Target, a bacterial HTH arsR-type domain-containing protein: MNTMKKSAELFKLLSVDKRIEIIEILKKKDSCVSGIADALGVTQSAVSQHLRVLKSAGLVIDKKDGYYVYYSLNRDALEACRQRLNRICACGCLEGGKTGKSSKCS

Starting binder, a nanobody: QVQLVESGGGMVQPGGSLRLSCAASGFTFDDYSMSWVRRAPGKGPEWVSTIFPLLGVANYADSVKGRFTISRDNAKNTLYLQMNSLKPEDTALYYCAASKIGDEYEHWGQGTQVTVSS

Co-folded model of the target and the binder:
């Protein structure tokens, strides 16, 4: 599968506001399903469904800690996301700082 | 016909290394999350590692982090597990498993035995 299709799948996955909110919560601290649900004011079932999608993409990690399952961010996955966005946004028009040589922005 | 065939197992001394392979066929390998799961004698299955197709990143069980490295070669439809600094507690039957969506493994191999003893 080519890189453009994988990038489109990533952005489609991240185009859900609750998934972005979950990521933001997990940036601050590792959390269980009930803690995330309370913070967002949504059901635990809805949070679990979003976490399952995020986990299947490698964006979150689940770990048992005694009685509960806690979720944390996969920081390598976040960096991979940043790199993909940087590649999409990169164009020749930013290099050199002046018009003159061809700037082929898409 | 979907197949996952593990190989590379064997006997090694503590501190040794092994590299497991899992040859895949019959499905679009590039689209699947690929995992290693192991089953020690007298124990249930234990997740070891997963490599994800979308971002190409990996995740590991705490017990193997820093010692094991999962990788994939999409051109060869092959999953690998490099196991270094092996301990007797790593003795198990190692399975290759594939999942496209979420939390369920759709395909499993037959396993390859790893035995670590002096």
């Amino acid at each position: 599968m080519n890189t453009m299709k994988k990038s489109a799948e990533l952005f489609k996955l991240l185009s859900v506001d609750k998934r972005i909110e979950i990521i933001e919560i997990l940036k601050k601290k590792d959390s269980c399903v009930s803690g995330i649900a309370d913070a967002l004011g949504v059901t635990q079932s809805a949070v679990s469904q979003h976490l399952r999608v995020l986990k299947s993409a490698g964006l979150v990690i689940d770990k048992k800690d005694g009685y509960y399952v806690y979720y944390s961010l996969n920081r390598d996955a976040l960096e991979a996301c940043r790199q993909r966005l940087n590649r999409i946004c990169a164009c020749g028009c930013l290099e050199g700082g002046k018009t003159g040589k061809s700037s082929k922005c898409s | 016909q979907v197949q996952l065939v593990e190989s590379g197992g064997g006997m090694v001394q503590p501190g040794g290394s092994l590299r497991l392979s899992c040859a895949a066929s019959g499905f679009t390998f590039d689209d699947y999350s690929m995992s290693w799961v192991r089953r020690a004698p007298g124990k249930g299955p234990e997740w070891v590692s997963t490599i994800f197709p979308l971002l190409g990143v990996a995740n590991y069980a705490d017990s193997v982090k820093g010692r094991f490295t999962i990788s994939r070669d999409n051109a060869k439809n092959t999953l690998y597990l490099q196991m270094n600094s092996l301990k007797p507690e790593d003795t198990a039957l190692y399975y290759c498993a594939a999942s496209k969506i979420g939390d369920e493994y759709e395909h499993w191999g037959q396993g390859t035995q790893v035995t670590v003893s002096s």

The site is mostly helical. It combines nonpolar target residues (L10, A57, L59, A77, A80, C81) with polar and charged ones (K6, E9, R52, K55, S56). The starting binder meets it mainly through CDR2, the second of its three binding loops.

All structures and effects here are computed rather than measured, with each effect resting on how a predicted interface scores. Substitutions are always in the binder, and numbering runs sequentially along each chain, without an antibody scheme.

## Mutant 1

What does F52->I + D103->N do to the starting design?

Predicted binding is weaker, so the start is kept. Binder F52 lies against target S56, A57 and G58, while D103 has no stable partner. Losing the ring is a plausible cause, but the mutant cannot be placed reliably, and neither substitution is tested alone.

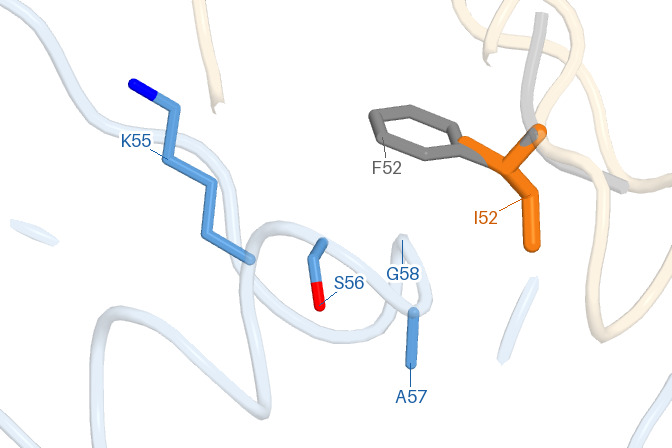
F52->I beside target K55, S56, A57 and G58, with the old side chain gray, the new one orange and target residues blue. Dashes in these pictures mark polar contacts in a single prediction; a bond that most other predictions lack is treated as absent in the text.

## Mutant 2

How does P53->Y compare with the start?

It scores above it and becomes the best design so far. Tyrosine keeps proline's backbone hydrogen bond to target K6 and also reaches target E9, resting against it and hydrogen bonding to it. That reach probably helps, as may a new backbone hydrogen bond from binder G102 to target S56.

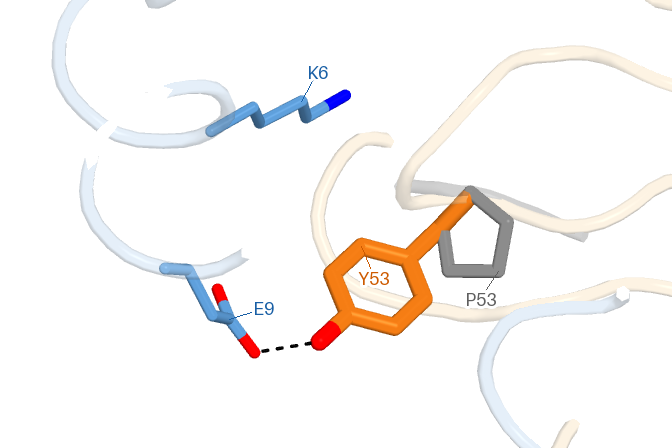
P53->Y with target K6 and E9.

## Mutant 3

What follows from F52->Q + Y53->H?

Predicted affinity is far lower, and both substitutions are dropped. No dependable pose emerges. Polar glutamine may be a poor substitute for phenylalanine against target S56, A57 and G58, though replacing the tyrosine that meets target E9 could also matter.

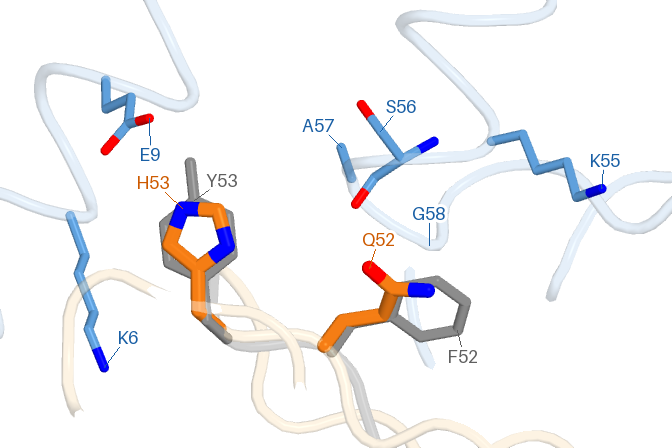
F52->Q + Y53->H near target K6, E9, S56, A57 and G58.

## Mutant 4

Where does Y53->N + D103->E lead?

The pair is predicted to boost binding and is carried forward. Binder N53 keeps the backbone bond to target K6 but gives up E9. Position 103 trades a salt bridge with target K55 for a glancing contact with R52.

Elsewhere, binder I101 gains target L13 and A57, and binder G102 bonds through its backbone to target R52, while binder D30 loses its backbone bond to target K6 and binder L54 leaves target L10. The CDR3 gains may outweigh the losses, but neither substitution can be credited alone.

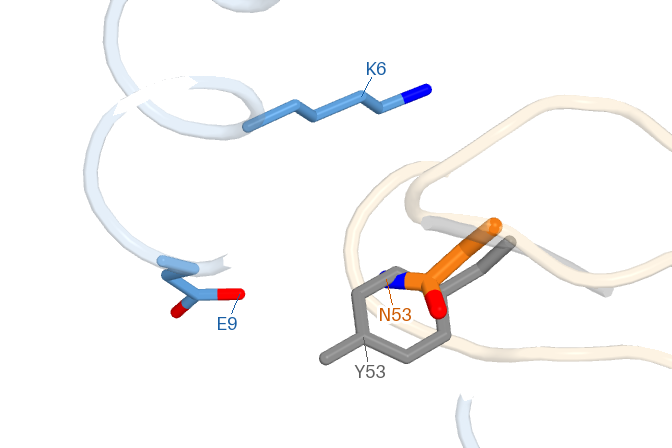
Y53->N with target K6 and E9.

## Mutant 5

What does one added methyl group, G102->A, do?

Predicted binding is stronger, and alanine stays. Glycine makes backbone hydrogen bonds to target R52 and S56. Alanine keeps the latter and adds side-chain packing against target K55 and S56.

Binder I101 moves from target L13, S56 and A57 to R52, binder E103 forms a salt bridge with target K55, and binder L54 regains target L10. The methyl may both fill space and steady the loop.

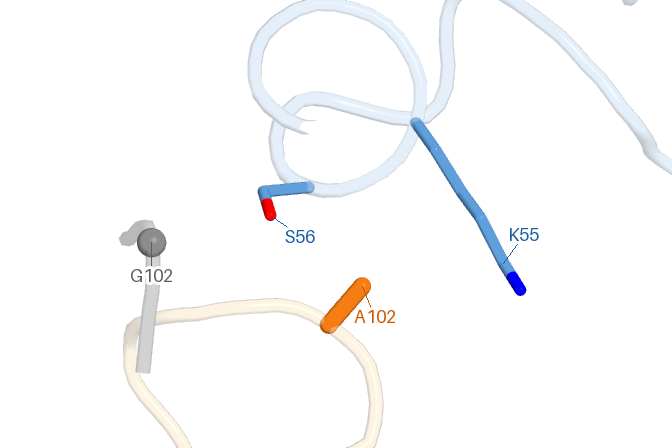
G102->A with target K55 and S56, the old binder overlaid on the new pose.

## Mutant 6

How does the binder respond to D30->G + L55->G?

It scores far below the best design so far, which is retained. Binder D30 bonds to target N2 and K6, including a salt bridge to the lysine, and binder L55 nestles among target L10, L59, A77, A80 and C81. Glycine offers neither charge nor nonpolar bulk, so either loss could explain why no reliable pose is found.

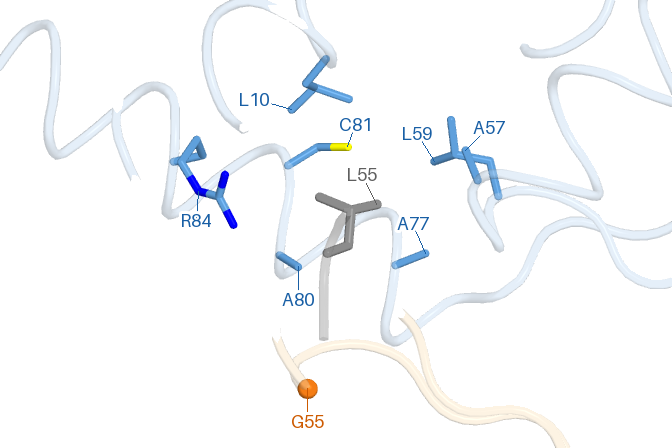
L55->G, overlaid on the earlier design's pose, among target L10, L59, A77, A80 and C81.

## Mutant 7

What is the effect of I101->D?

Predicted affinity is lower, so isoleucine remains. It rests against target R52, whereas aspartate only grazes R52 and S56. Although binder E103 gains packing against target K55, the result suggests that nonpolar contact with the arginine is worth more here than a nearby opposite charge.

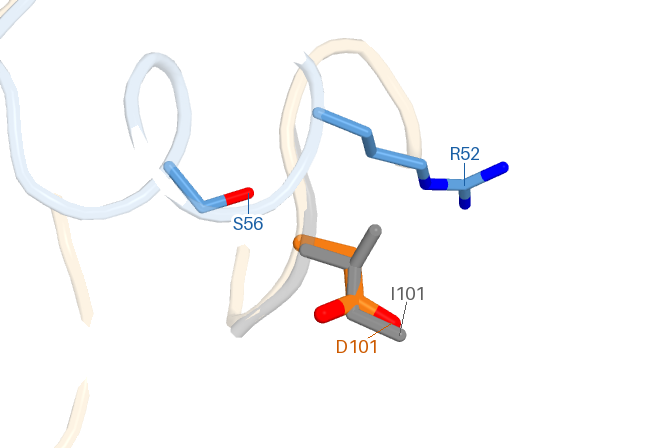
I101->D with target R52 and S56.

## Mutant 8

And an aspartate one position along, A102->D?

This is predicted to diminish binding and is set aside. Aspartate keeps alanine's contacts with target K55 and S56 and adds a salt bridge to K55, while binder D30 loses its hydrogen bond to target N2. The contacts do not clearly explain the result, though stripping water from the charge may cost more than the bridge returns.

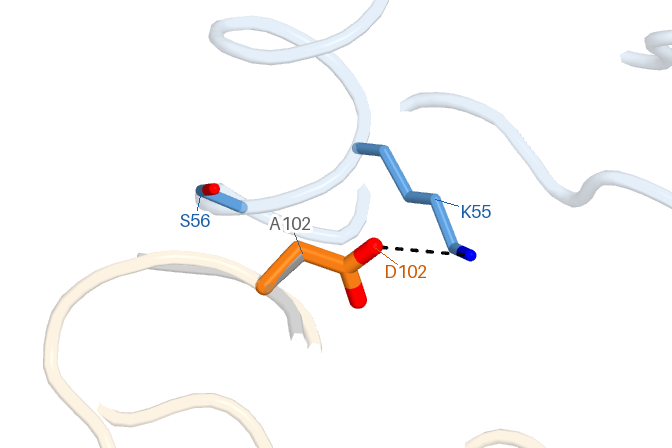
A102->D with target K55 and S56.

## Mutant 9

What comes of shortening two side chains with L54->V + E104->D?

Predicted binding is weaker, and neither is kept. Leucine touches target K6, E9 and L10, but valine retains only L10, adding a backbone hydrogen bond to target R84. Aspartate loses glutamate's salt bridge to target R52. Reach may matter at either position.

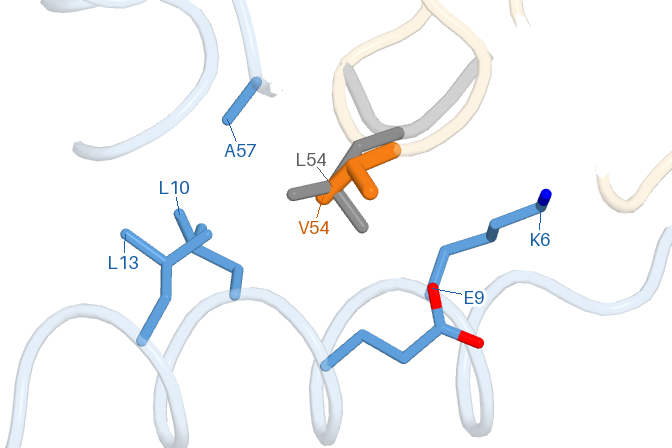
L54->V near target K6, E9 and L10.

## Mutant 10

How does K100->R fare?

Predicted affinity is about the same, and lysine stays. Both side chains merely brush target S56, which may be why the exchange matters little. Binder D30 switches a hydrogen bond from target N2 to the backbone of target M1.

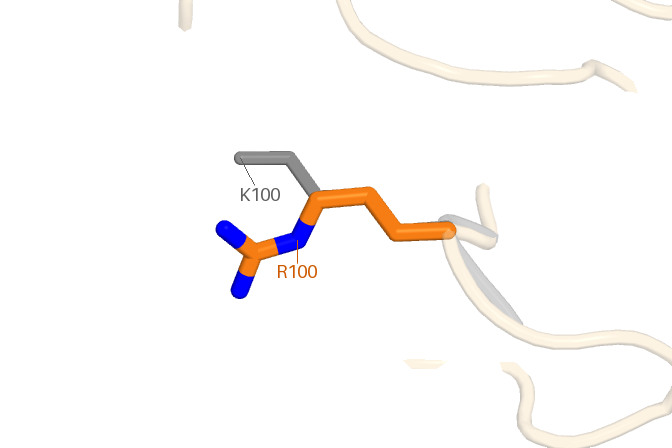
K100->R, with no target residue near enough to draw.

## Mutant 11

What happens with L55->W?

The mutant scores far below the best design so far, so leucine is kept. Tryptophan touches all of leucine's partners, adds target G58 and hydrogen bonds to the backbone of target A57, while binder L54 loses target L10. The large ring may disturb the surrounding fit: more contacts need not mean better packing.

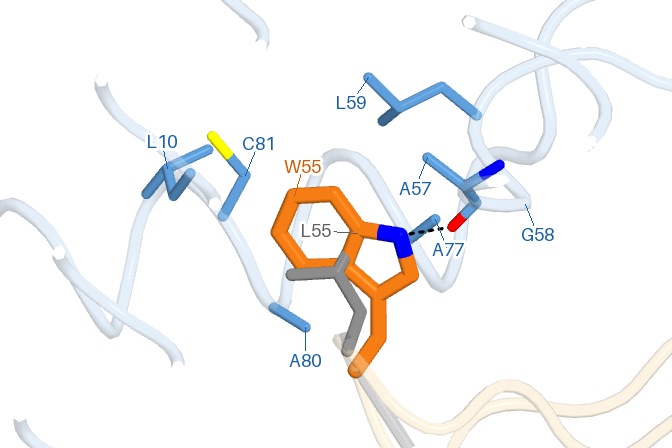
L55->W among target L10, A57, G58, L59, A77, A80 and C81.

## Mutant 12

What does D31->F + N53->Y bring?

Predicted affinity is higher, and both substitutions join the best design so far. Binder D31 has no lasting contact, whereas phenylalanine lies against target N2, K5 and K6, plausibly using the lysines' nonpolar stems. Tyrosine keeps the backbone bond to target K6 and restores packing and hydrogen bonding with E9. Tyrosine helps in mutant 2 as well, but the two shares here cannot be separated.

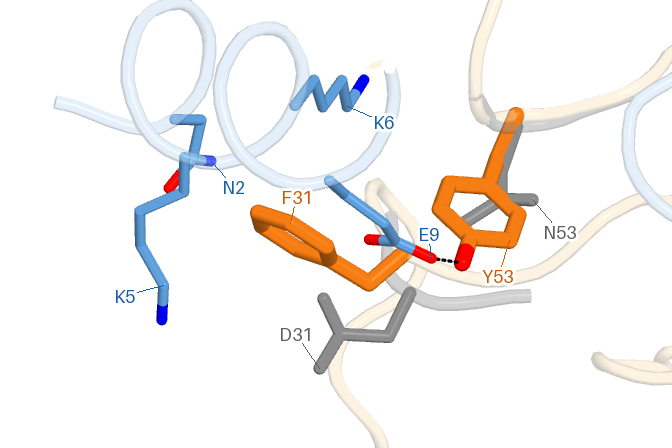
D31->F + N53->Y with target N2, K5, K6 and E9.

## Mutant 13

How does F52->E compare?

Predicted binding is far weaker, and phenylalanine remains. The mutant has no trustworthy pose to inspect. Target S56, A57 and G58 probably form a flat surface that suits a ring and offers glutamate no countercharge.

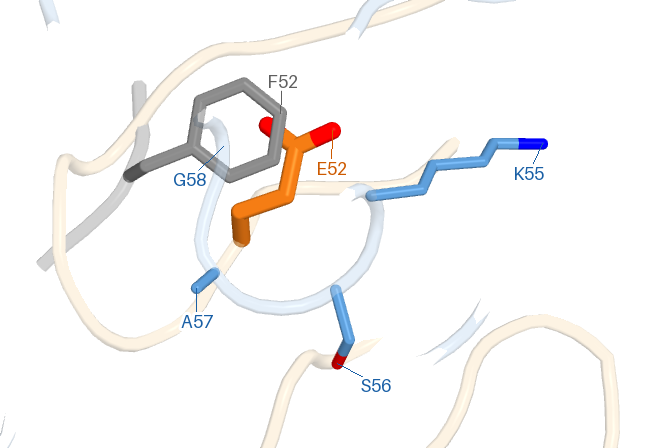
F52->E beside target K55, S56, A57 and G58.

## Mutant 14

What about F52->G + E103->A?

The pair is predicted to diminish binding greatly and is discarded. It removes the ring lying on target S56, A57 and G58, along with a glutamate that bridges to target K55 but sits near the like charge of target D62. The pose is uncertain, though the other results at position 52 point toward the missing ring.

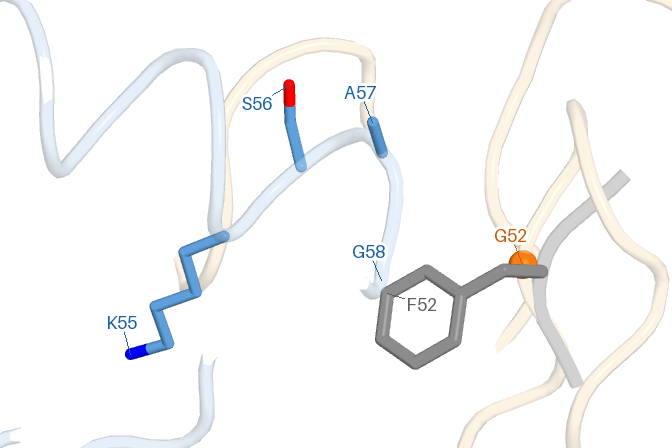
F52->G beside target K55, S56, A57 and G58.

## Mutant 15

Where does F31->D + A102->L rank?

It scores far below the best design so far and goes no further. Aspartate only skims target N2, giving up the ring's packing on N2, K5 and K6. Leucine keeps contact with target K55 and the backbone bond to S56, but no longer packs against that serine. Either loss may contribute.

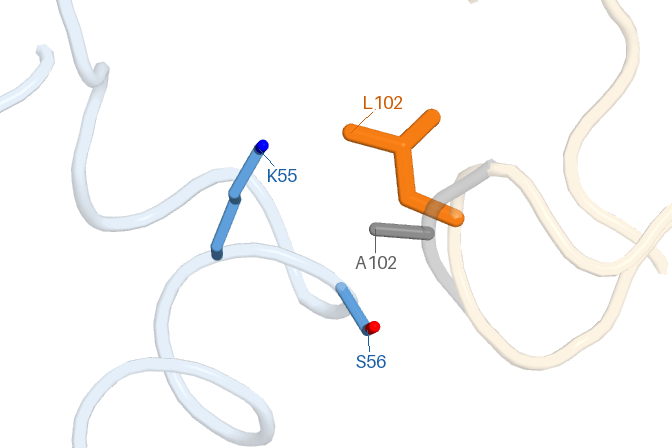
A102->L with target K55 and S56.

## Mutant 16

What is the result of L55->P?

Predicted affinity is far lower, so leucine stays. No convincing pose is found. Proline probably cannot fill the space among target L10, L59, A77, A80 and C81, and it may also distort the loop.

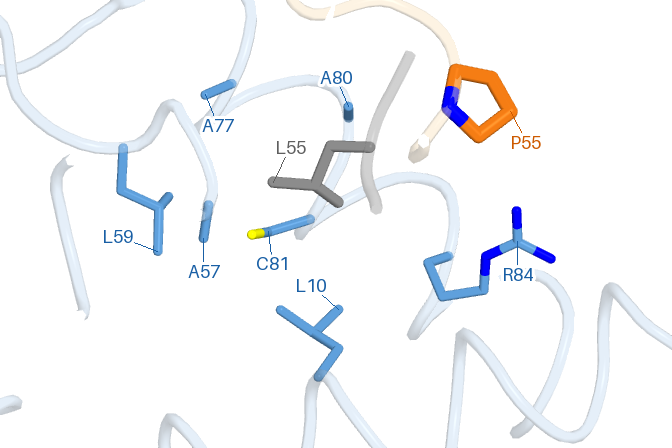
L55->P, overlaid on the earlier design's pose, among target L10, L59, A77, A80 and C81.

## Mutant 17

What does A58->T do?

Predicted binding is essentially unchanged, and alanine is retained. Either residue makes only fleeting contact with target N74, suggesting a peripheral position.

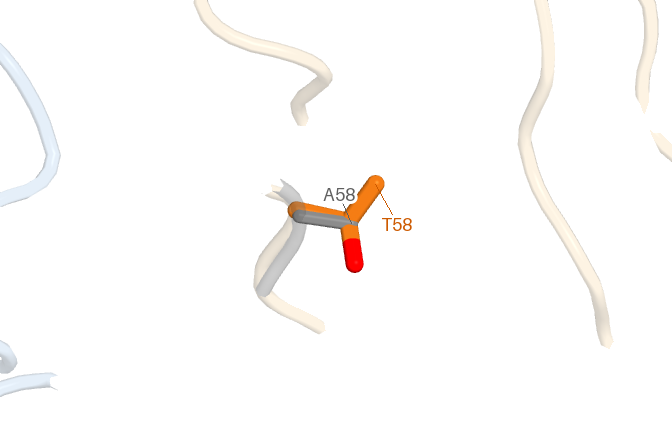
A58->T, with no target residue near enough to draw.

## The resulting design

The best design overall is mutant 12, which scores far above the start and has a confidently predicted interface. It carries D31->F + P53->Y + G102->A + D103->E.

Its sequence: QVQLVESGGGMVQPGGSLRLSCAASGFTFDFYSMSWVRRAPGKGPEWVSTIFYLLGVANYADSVKGRFTISRDNAKNTLYLQMNSLKPEDTALYYCAASKIAEEYEHWGQGTQVTVSS

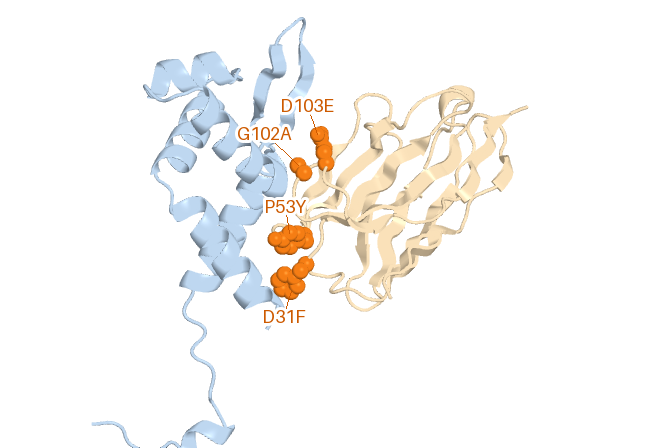
The whole final complex, with the target pale blue, the binder pale orange and side chains that differ from the start as orange spheres.

The predictions favor a nonpolar CDR2 core, with binder F52 against target S56, A57 and G58, and binder L55 among target L10, L59, A77, A80 and C81. Beside it, binder D30, F31, Y53 and L54 cover the target's N-terminal helix with an acid for K6, two aromatic rings and a leucine. In CDR3, they favor nonpolar I101 and small A102, with binder E103 and E104 reaching target K55 and R52, although the glutamates are never tested alone.

They argue against replacing the ring at binder position 52, putting glycine, proline or tryptophan at 55, or placing aspartate at 101 or 102 simply because a positive target residue is near.